The target is a DUF3768 domain-containing protein from Sphingomonadaceae.

Target sequence: MSGPCRGAGARKPVAGLLLCRFDPAGAQTCCAPARRSLLKDPDRRGLSKNTGSYIMPDQNASPAPASDRIATIARLNDALRQNLTLPGHNRVVMTIGVQELIGDVSLFRNFHAQAELLRTIRDYDDFGPDVDPHGERDFGRFEFRGAALYWKIDYYDRTLDFGSPDPADSQVTTRVLTILLTSEY

Starting minibinder sequence: MLITLNDLSEEQREVVARAVEDLKEIARELGLNVDIDVKLIAISEDGNVIVYVLTEDDKDEFLIVVEKEDGKYSFSIYKIVDGELELLGEKAVQ

Folding the sequences together gives this model.
């Protein structure tokens, strides 16, 4: 159980951080699939391949293409990811495995490592089409201190009972960003 | 658990506010021509307040530690350099 060592030769002030409470069952593992299981009508597959959005005449007066909705979802996801210490109505959760990777945050080295972890996620930018095929910017894989981690955002209603009725509408959505080891996925 | 200044007592907030103002002056004396921002706050098991501060350009990191001993507050201001703390100043608060 050794986290990465960073030259902490001087006596450090005691740093106590109220640890995120992570309850895997109580995190409502977030599998409210009704929203994510949006009915996949086979007849609708042809409609999803429509490319008419390239010729839309009035992009500002009316959000016409499906890509505008996806861009809205991506912007809301970026807003959470880039402001993890001020999530508002949203939630940020670290799994037990990530908490163990960071260690006892009463020690400065570990408190600083937590700040570095959050900064790494804030700066995440590896959203190529192979890893983000739907363009929602809701998932990423990264390395931290020699471990492989994911961050992911799930969309719930405001009471965290079910999936969000509309992830593009922050007034009806609670976003939960979860930081986890790849082995915990 | 993430916490904010509103989770602190009135006295703790006043001491943190004083320490942040002193850090701003120290940053000016160091020649840093950017604003600073509090990014993370924690309370230790002993009740000490720990504040992580970052300049808006992300280049410089600081730590403020607020302690209470015998009913009196004090704070220390550090610069974080290569994962180590360099004391910049400390002050007892009445």
């Amino acid at each position: 159980m050794s986290g990465p060592c960073r030259g902490a030769g001087a006596r450090k002030p005691v740093a106590g951080l109220l640890l995120c409470r992570f309850d895997p069952a109580g995190a409502q593992t977030c599998c409210a699939p009704a929203r994510r299981s949006l009915l996949k009508d086979p007849d609708r597959r042809g409609l999803s391949k429509n490319t008419g959005s390239y010729i839309m005449p009035d992009q500002n007066a009316s959000p016409a293409p499906a890509s505008d909705r996806i861009a809205t979802i991506a912007r809301l996801n970026d807003a959470l990811r880039q402001n993890l210490t001020l999530p508002g109505h949203n939630r940020v959760v670290m799994t037990i495995g990530v908490q163990e990777l960071i260690g006892d945050v009463s020690l400065f080295r570990n408190f600083h490592a937590q700040a570095e972890l959050l900064r790494t996620i804030r700066d995440y930018d590896d959203f190529g089409p192979d890893v983000d095929p739907h363009g929602e910017r809701d998932f990423g894989r990264f390395e931290f201190r020699g471990a492989a981690l994911y961050w992911k955002i799930d969309y719930y209603d405001r009471t965290l009972d079910f999936g969000s009725p509309d992830p593009a509408d922050s007034q009806v959505t609670t976003r939960v960003l979860t930081i986890l080891l790849t082995s915990e996925y | 658990m993430l916490i904010t200044l509103n989770d602190l007592s009135e006295e703790q907030r006043e001491v943190v506010a004083r320490a942040v103002e002193d850090l701003k002056e120290i940053a000016r004396e160091l020649g840093l021509n950017v604003d600073i921002d509090v990014k993370l706050i924690a309370i230790s098991e002993d009740g000490n307040v720990i504040v992580y501060v970052l300049t808006e350009d992300d280049k410089d990191e600081f730590l403020i530690v607020v302690e209470k001993e015998d009913g009196k507050y004090s704070f220390s201001i550090y610069k974080i350099v290569d994962g180590e703390l360099e004391l910049l100043g400390e002050k007892a608060v009445q």

All structures here are models, and every verdict on binding is a prediction drawn from them, not a measurement.

## Variant 1

In the starting binder, our first reference, Glu61 hydrogen-bonds to target His112 and Leu85 rests against target Phe108. What happens with threonine in place of Glu61 and tyrosine in place of Leu85?

Result: Predicted affinity decreases, and the reference stays. The model cannot place this binder reliably, so neither mutation can be singled out.

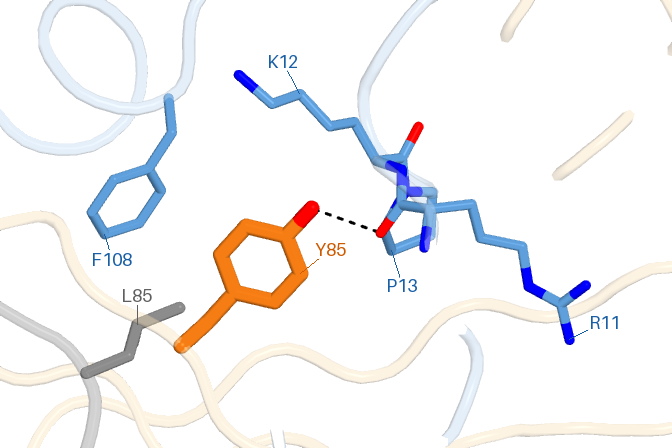
Tyrosine in place of Leu85 near target Pro13 and Phe108, with the old side chain gray, the new one orange and target residues blue. Here and below, any dashes link polar atoms that lie close in one sampled model; the text goes by what most predictions agree on, which may be fewer bonds.

## Variant 2

Binder Ile50, on the second strand, touches target Phe111. How does leucine in place of Ile50 fare?

Result: It comes out ahead in the prediction and becomes the reference. Leu50 keeps the Phe111 contact, while the binder shifts and its Tyr52 gains a hydrogen bond to target Arg119. Moving the side chain's branch point may let the sheet sit better.

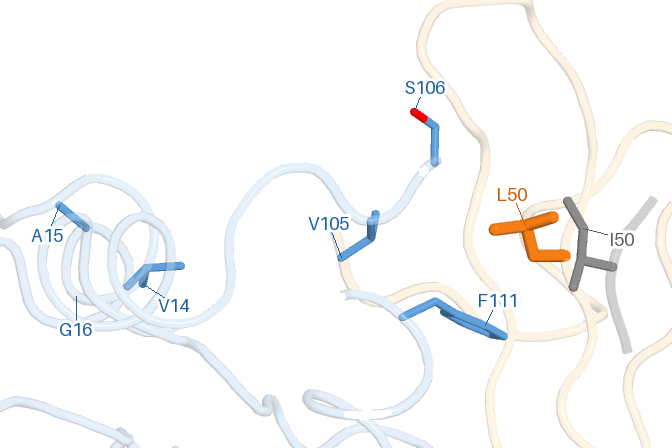
Leucine in place of Ile50, with target Val105, Ser106 and Phe111.

## Variant 3

Binder Ile80, on the fourth strand, lies against target Phe108 and His112. What does lysine in place of Ile80 do?

Result: Predicted affinity decreases sharply, and the mutation is dropped. No dependable pose emerges; a charge is plausibly costly against this aromatic patch.

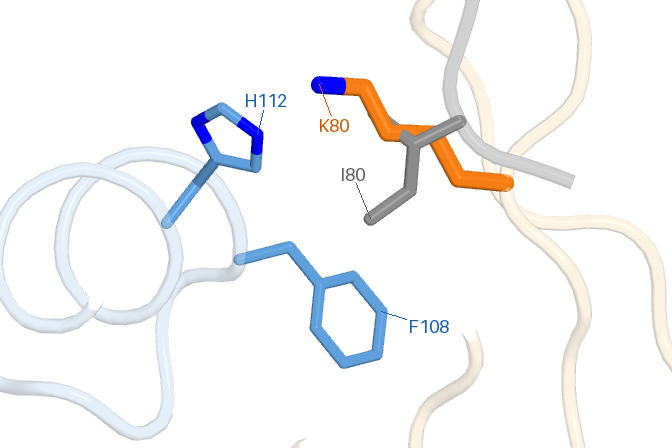
Lysine in place of Ile80, with target Phe108 and His112.

## Variant 4

Binder Leu85 meets target Phe108 from the fifth strand. What about glutamate in place of Leu85?

Result: The variant scores far below the reference in predicted binding and is set aside. Its placement is uncertain, but covering a carboxylate with a nonpolar ring would probably cost hydration with little in return.

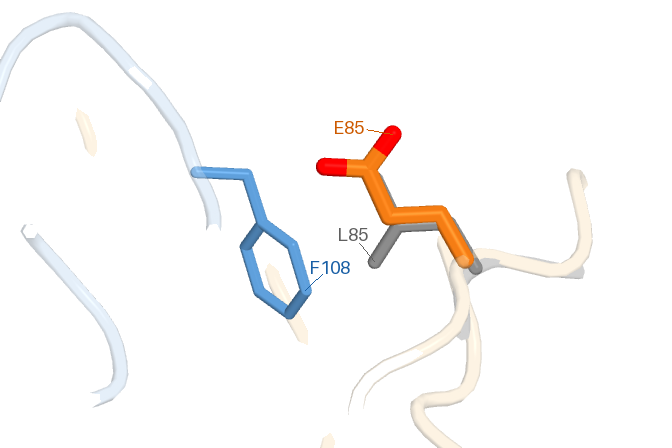
Glutamate in place of Leu85, overlaid on the earlier pose beside target Phe108.

## Variant 5

Binder Leu40, on the first strand, touches target Thr85, Phe111, Gln114 and Ala115. What follows from alanine in place of Leu40?

Result: Predicted affinity increases greatly, giving a new reference. Ala40 still meets Phe111 and Ala115. The binder shifts, and target Thr85 now hydrogen-bonds to the backbone of binder Leu5 and Val38 instead of Lys39. A small side chain seems to let the surfaces fit more closely.

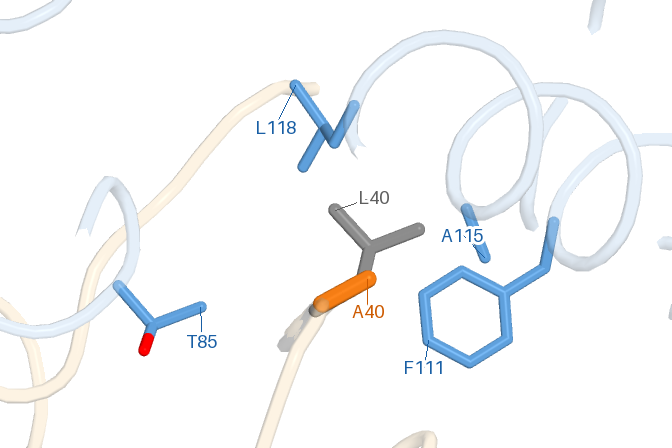
Alanine in place of Leu40 near target Phe111 and Ala115, with the old binder overlaid on the new pose.

## Variant 6

Binder Asp46, in a loop, only grazes target Arg21. Does glutamate in place of Asp46 matter?

Result: It comes out behind in the prediction and is not kept. Glu46 has no lasting target contact, yet the binder moves and its Tyr52 and Glu61 lose target Arg119. The local contacts do not explain why.

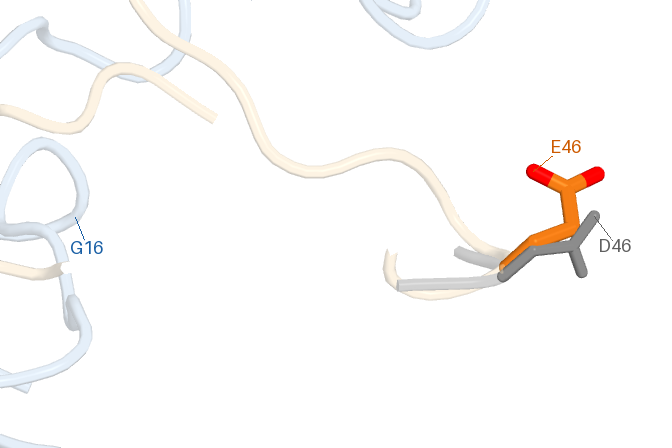
Glutamate in place of Asp46, with target Gly16.

## Variant 7

Binder Ala40 touches target Phe111 and Ala115, while Leu85 touches target Val14 and Phe108. How does the binder fare with leucine in place of Ala40 and tryptophan in place of Leu85?

Result: The pair is predicted to diminish binding greatly and is discarded. No reliable pose is found. Restoring leucine undoes a favorable mutation, so tryptophan's own effect is unclear.

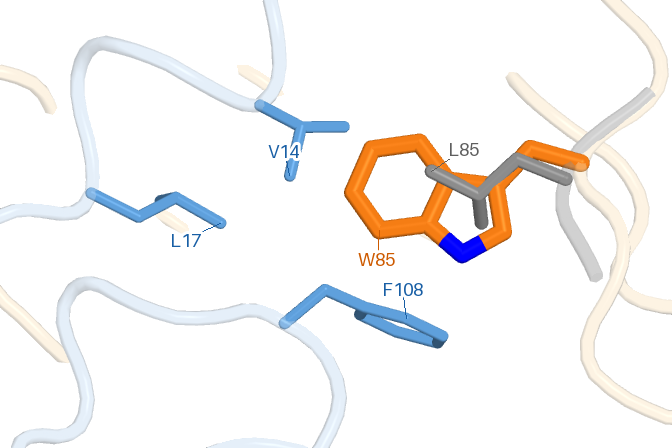
Tryptophan in place of Leu85, overlaid on the earlier pose with target Val14, Leu17 and Phe108.

## Variant 8

Binder Ala40 faces target Phe111 and Ala115, and Glu90 brushes target Pro4, Cys5 and Arg6. What about methionine in place of Ala40 and phenylalanine in place of Glu90?

Result: Predicted affinity decreases steeply, so the reference holds. Met40 additionally reaches target Gln114 and Leu118, but binder Thr4, Ala42 and Tyr52 lose contacts, and Phe90 finds no steady partner. Bulk at position 40 may wedge the surfaces apart, though Phe90 could contribute.

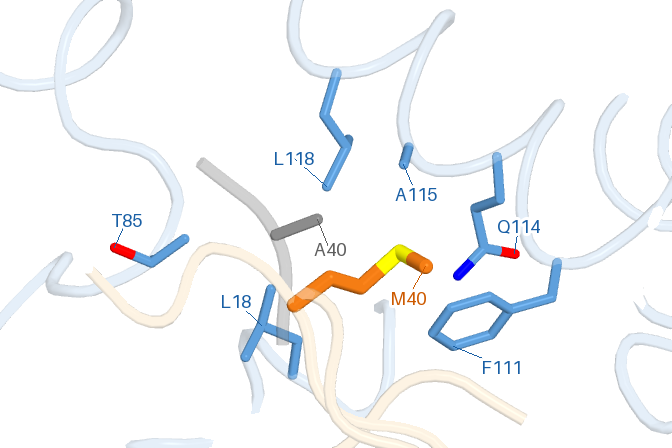
Methionine in place of Ala40, with target Phe111, Gln114, Ala115 and Leu118.

## Variant 9

Binder Leu2, in the N-terminal loop, touches target Val92, Met94 and Leu118, while Leu54 lies against target Arg119. What happens with phenylalanine in place of Leu2 and glutamate in place of Leu54?

Result: This variant comes out far ahead in the prediction and becomes the reference. Phe2 keeps leucine's partners, adds target Gln114 and makes a backbone hydrogen bond to target Gln99. Glu54 forms a salt bridge with Arg119, although binder Asp58 loses its bridge to target Arg122. Fuller hydrophobic packing and charge pairing could each help; their shares are unknown.

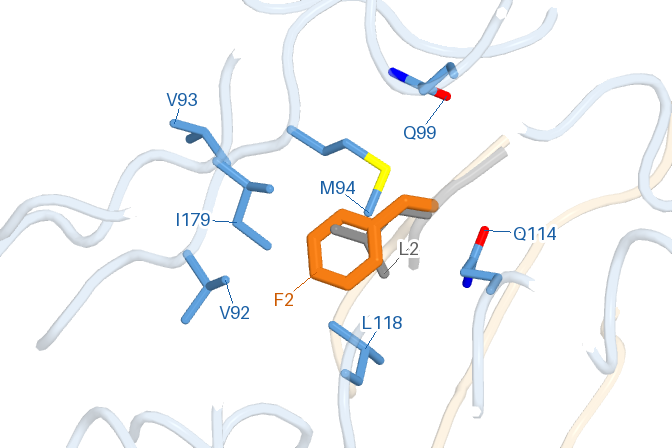
Phenylalanine in place of Leu2, with target Val92, Met94, Gln99, Gln114 and Leu118.

## Variant 10

Binder Asp46 has no steady partner, whereas Tyr52 spans target Phe111, His112 and Ala115. What comes of serine in place of Asp46 and threonine in place of Tyr52?

Result: Modelled binding scores far below the reference, and neither mutation is kept. Thr52 reaches only Phe111, Ser46 stays off the target, and binder Phe2 loses its bond to target Gln99. Losing the broad ring is the likelier cause, though position 46 has mattered before.

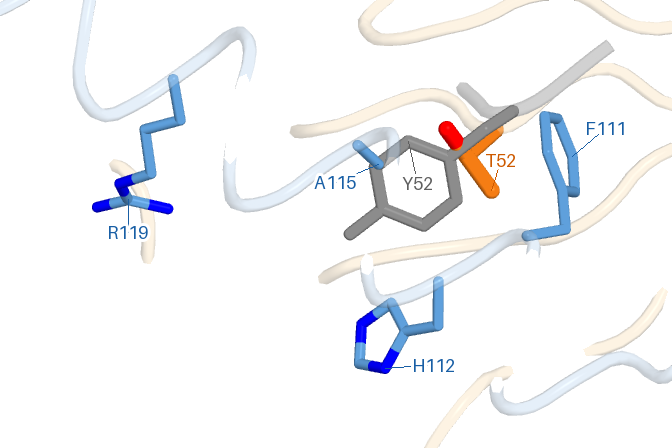
Threonine in place of Tyr52, with target Phe111, His112, Ala115 and Arg119.

## Variant 11

Binder Leu5 pairs its backbone with target Thr85 and touches target Leu86; binder Leu85 meets target Phe108. How about phenylalanine in place of Leu5 and proline in place of Leu85?

Result: The pair is predicted to boost binding, and both mutations carry forward. Each retains the old contacts, and binder Tyr52 now also reaches Phe108. Phe5 may cover Leu86 better, or compact Pro85 may ease packing around Phe108.

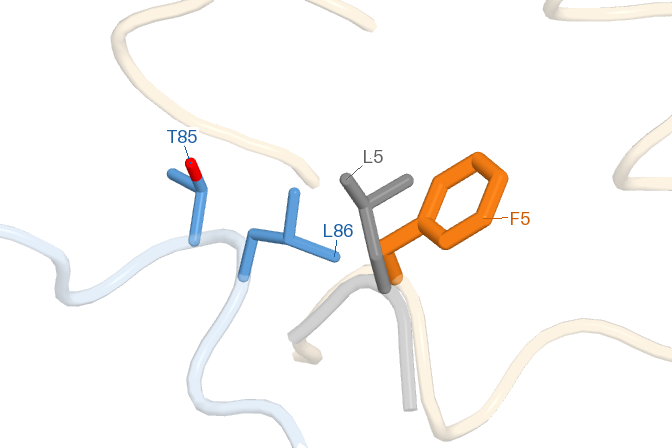
Phenylalanine in place of Leu5, with target Thr85 and Leu86.

## Variant 12

Binder Ala40 sits against target Phe111 and Ala115, and Ile43 skims target Val105. What do proline in place of Ala40 and alanine in place of Ile43 bring?

Result: Predicted affinity decreases markedly, leaving the reference unchanged. Pro40 trades Phe111 for target Leu118, while Ala43 still skims Val105. Proline lacks a backbone NH and may distort the strand, though the loss of Ile43 could also matter.

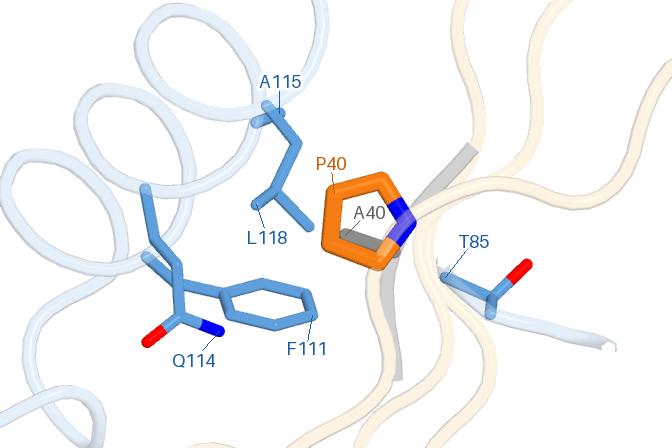
Proline in place of Ala40 near target Phe111, Ala115 and Leu118, with the old binder overlaid on the new pose.

## Variant 13

Binder Asn6 touches target Pro87 and hydrogen-bonds to the backbone of target Gly88. What does tyrosine in place of Asn6 do?

Result: It falls far behind in the prediction and is dropped. Tyr6 meets target Val92 and hydrogen-bonds to target Gln114 instead, while binder Phe2 and Thr4 lose contacts. Asparagine's bond to Gly88 may hold the whole loop in position.

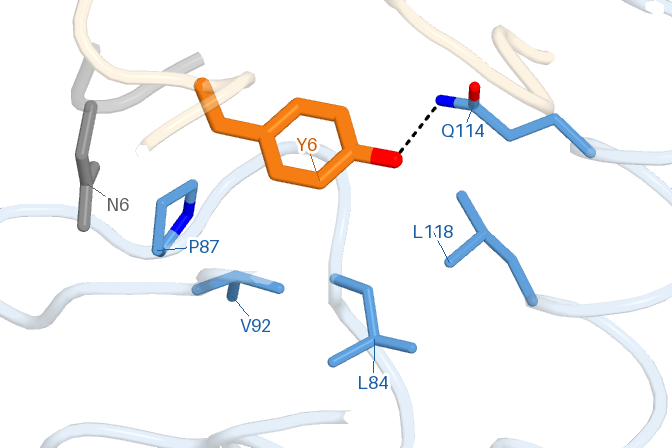
Tyrosine in place of Asn6 near target Pro87, Val92 and Gln114, with the old binder overlaid on the new pose.

## Variant 14

Binder Phe2 nestles among target Val92, Met94, Gln114 and Leu118, its backbone bonded to target Gln99. How does lysine in place of Phe2 fare?

Result: The mutation is predicted to diminish binding severely and is not adopted. Lys2 makes no lasting contact, and binder Ile3 moves onto Val92 and Met94. This largely nonpolar patch apparently favors a hydrophobic occupant.

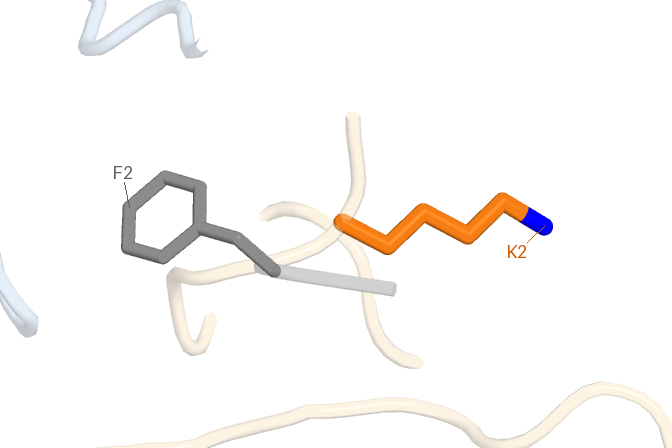
Lysine in place of Phe2, with the old binder overlaid on the new pose and no target residue near enough to draw.

## Variant 15

Binder Asp7, also in the N-terminal loop, has no steady target contact. What about leucine in place of Asp7?

Result: Predicted affinity decreases greatly, and Asp7 stays. Leu7 lies against target Arg91, but binder Phe2 loses target Val92, Gln99 and Gln114. The new contact seems to come at the price of a rearranged loop.

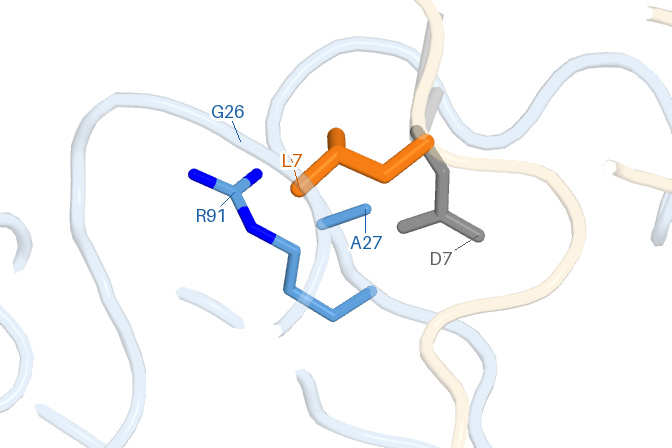
Leucine in place of Asp7 near target Arg91, with the old binder overlaid on the new pose.

## Variant 16

Binder Thr4 touches target Thr85, Pro87 and Val92, while Tyr52 covers target Phe108, Phe111, His112 and Ala115. What follows from arginine in place of Thr4 and leucine in place of Tyr52?

Result: The variant scores far below the reference in predicted binding and is discarded. The binder docks differently, with Arg4 beside the likewise positive target Arg91 and Leu52 missing Ala115. Repulsion, reduced coverage or both may be responsible.

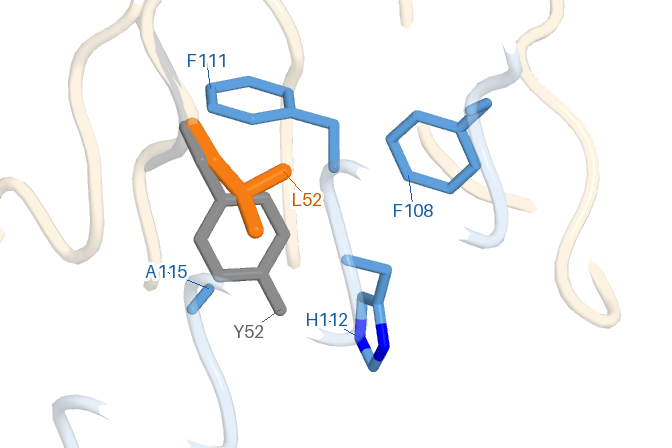
Leucine in place of Tyr52 near target Phe108, Phe111, His112 and Ala115, with the old binder overlaid on the new pose.

## Variant 17

Binder Glu61 hydrogen-bonds to target His112, and Ile80 touches target Phe108. What happens with isoleucine in place of Glu61 and glutamine in place of Ile80?

Result: Predicted affinity is about level, and the reference is retained. Ile61 only brushes Phe108, but binder Tyr52 now hydrogen-bonds to His112, perhaps compensating. Gln80 still meets Phe108, suggesting that lysine's earlier trouble lay more in charge than in polarity.

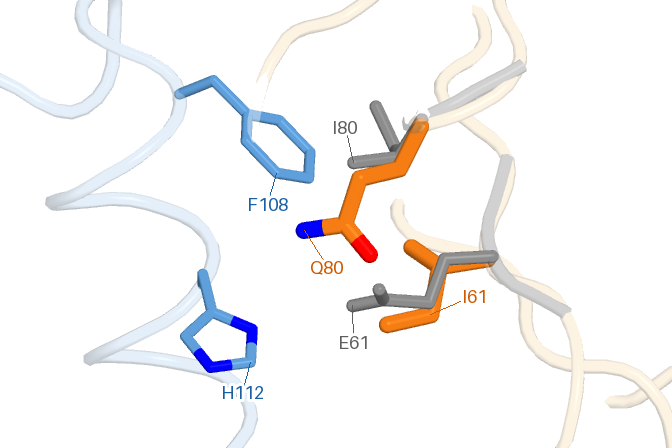
Glutamine in place of Ile80 and isoleucine in place of Glu61 near target Phe108 and His112, with the old binder overlaid on the new pose.

## Variant 18

Binder Asn6 rests on target Pro87 and bonds to the backbone of target Gly88. How does leucine, similar in size, do in place of Asn6?

Result: It comes out far behind in the prediction and is not kept. Leu6 touches target Thr85 and Pro87, but its side chain cannot hydrogen-bond, and binder Phe2 loses target Val92, Met94 and Gln99. As with tyrosine, losing the Gly88 bond probably unsettles the loop.

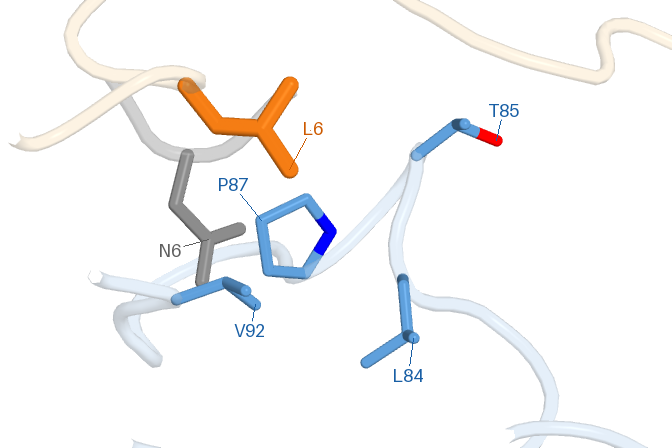
Leucine in place of Asn6 near target Thr85, Pro87 and Val92, with the old binder overlaid on the new pose.

## What the predictions favor

The best design is variant 11, which carries Phe2, Phe5, Ala40, Leu50, Glu54 and Pro85. It has a confidently modelled interface and far higher predicted affinity than the start.

Final sequence: MFITFNDLSEEQREVVARAVEDLKEIARELGLNVDIDVKAIAISEDGNVLVYVETEDDKDEFLIVVEKEDGKYSFSIYKIVDGEPELLGEKAVQ

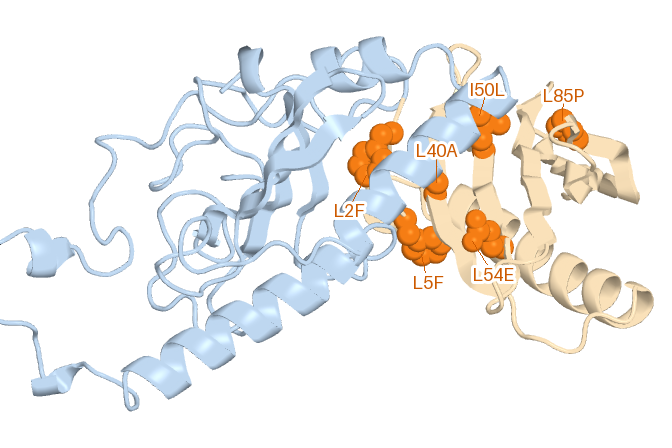
The final complex, with the target pale blue, the binder pale orange and side chains that differ from the start as orange spheres.

On the binder's sheet, the predictions favor mostly nonpolar cover for target Phe108, Phe111 and Ala115: small alanine at position 40, leucine at 50, a broad tyrosine at 52, and uncharged residues at 80 and 85, alongside Leu63. Glu54 complements target Arg119, while Glu61 appears replaceable.

In the binder's N-terminal loop, they favor a large hydrophobic residue at position 2 against target Val92, Met94 and Leu118, a hydrophobic residue at 5 with its backbone paired to target Thr85, and asparagine at 6 for the bond to target Gly88.

They disfavor charge at binder positions 2, 80 and 85, bulk at 40, and replacing Asn6 or Asp7 with a hydrophobic or aromatic residue. Proline at 40, arginine at 4 and smaller residues at 52 are also suspect, though each is tested only in a pair. Extra contacts at one position are a poor guide when they displace others nearby.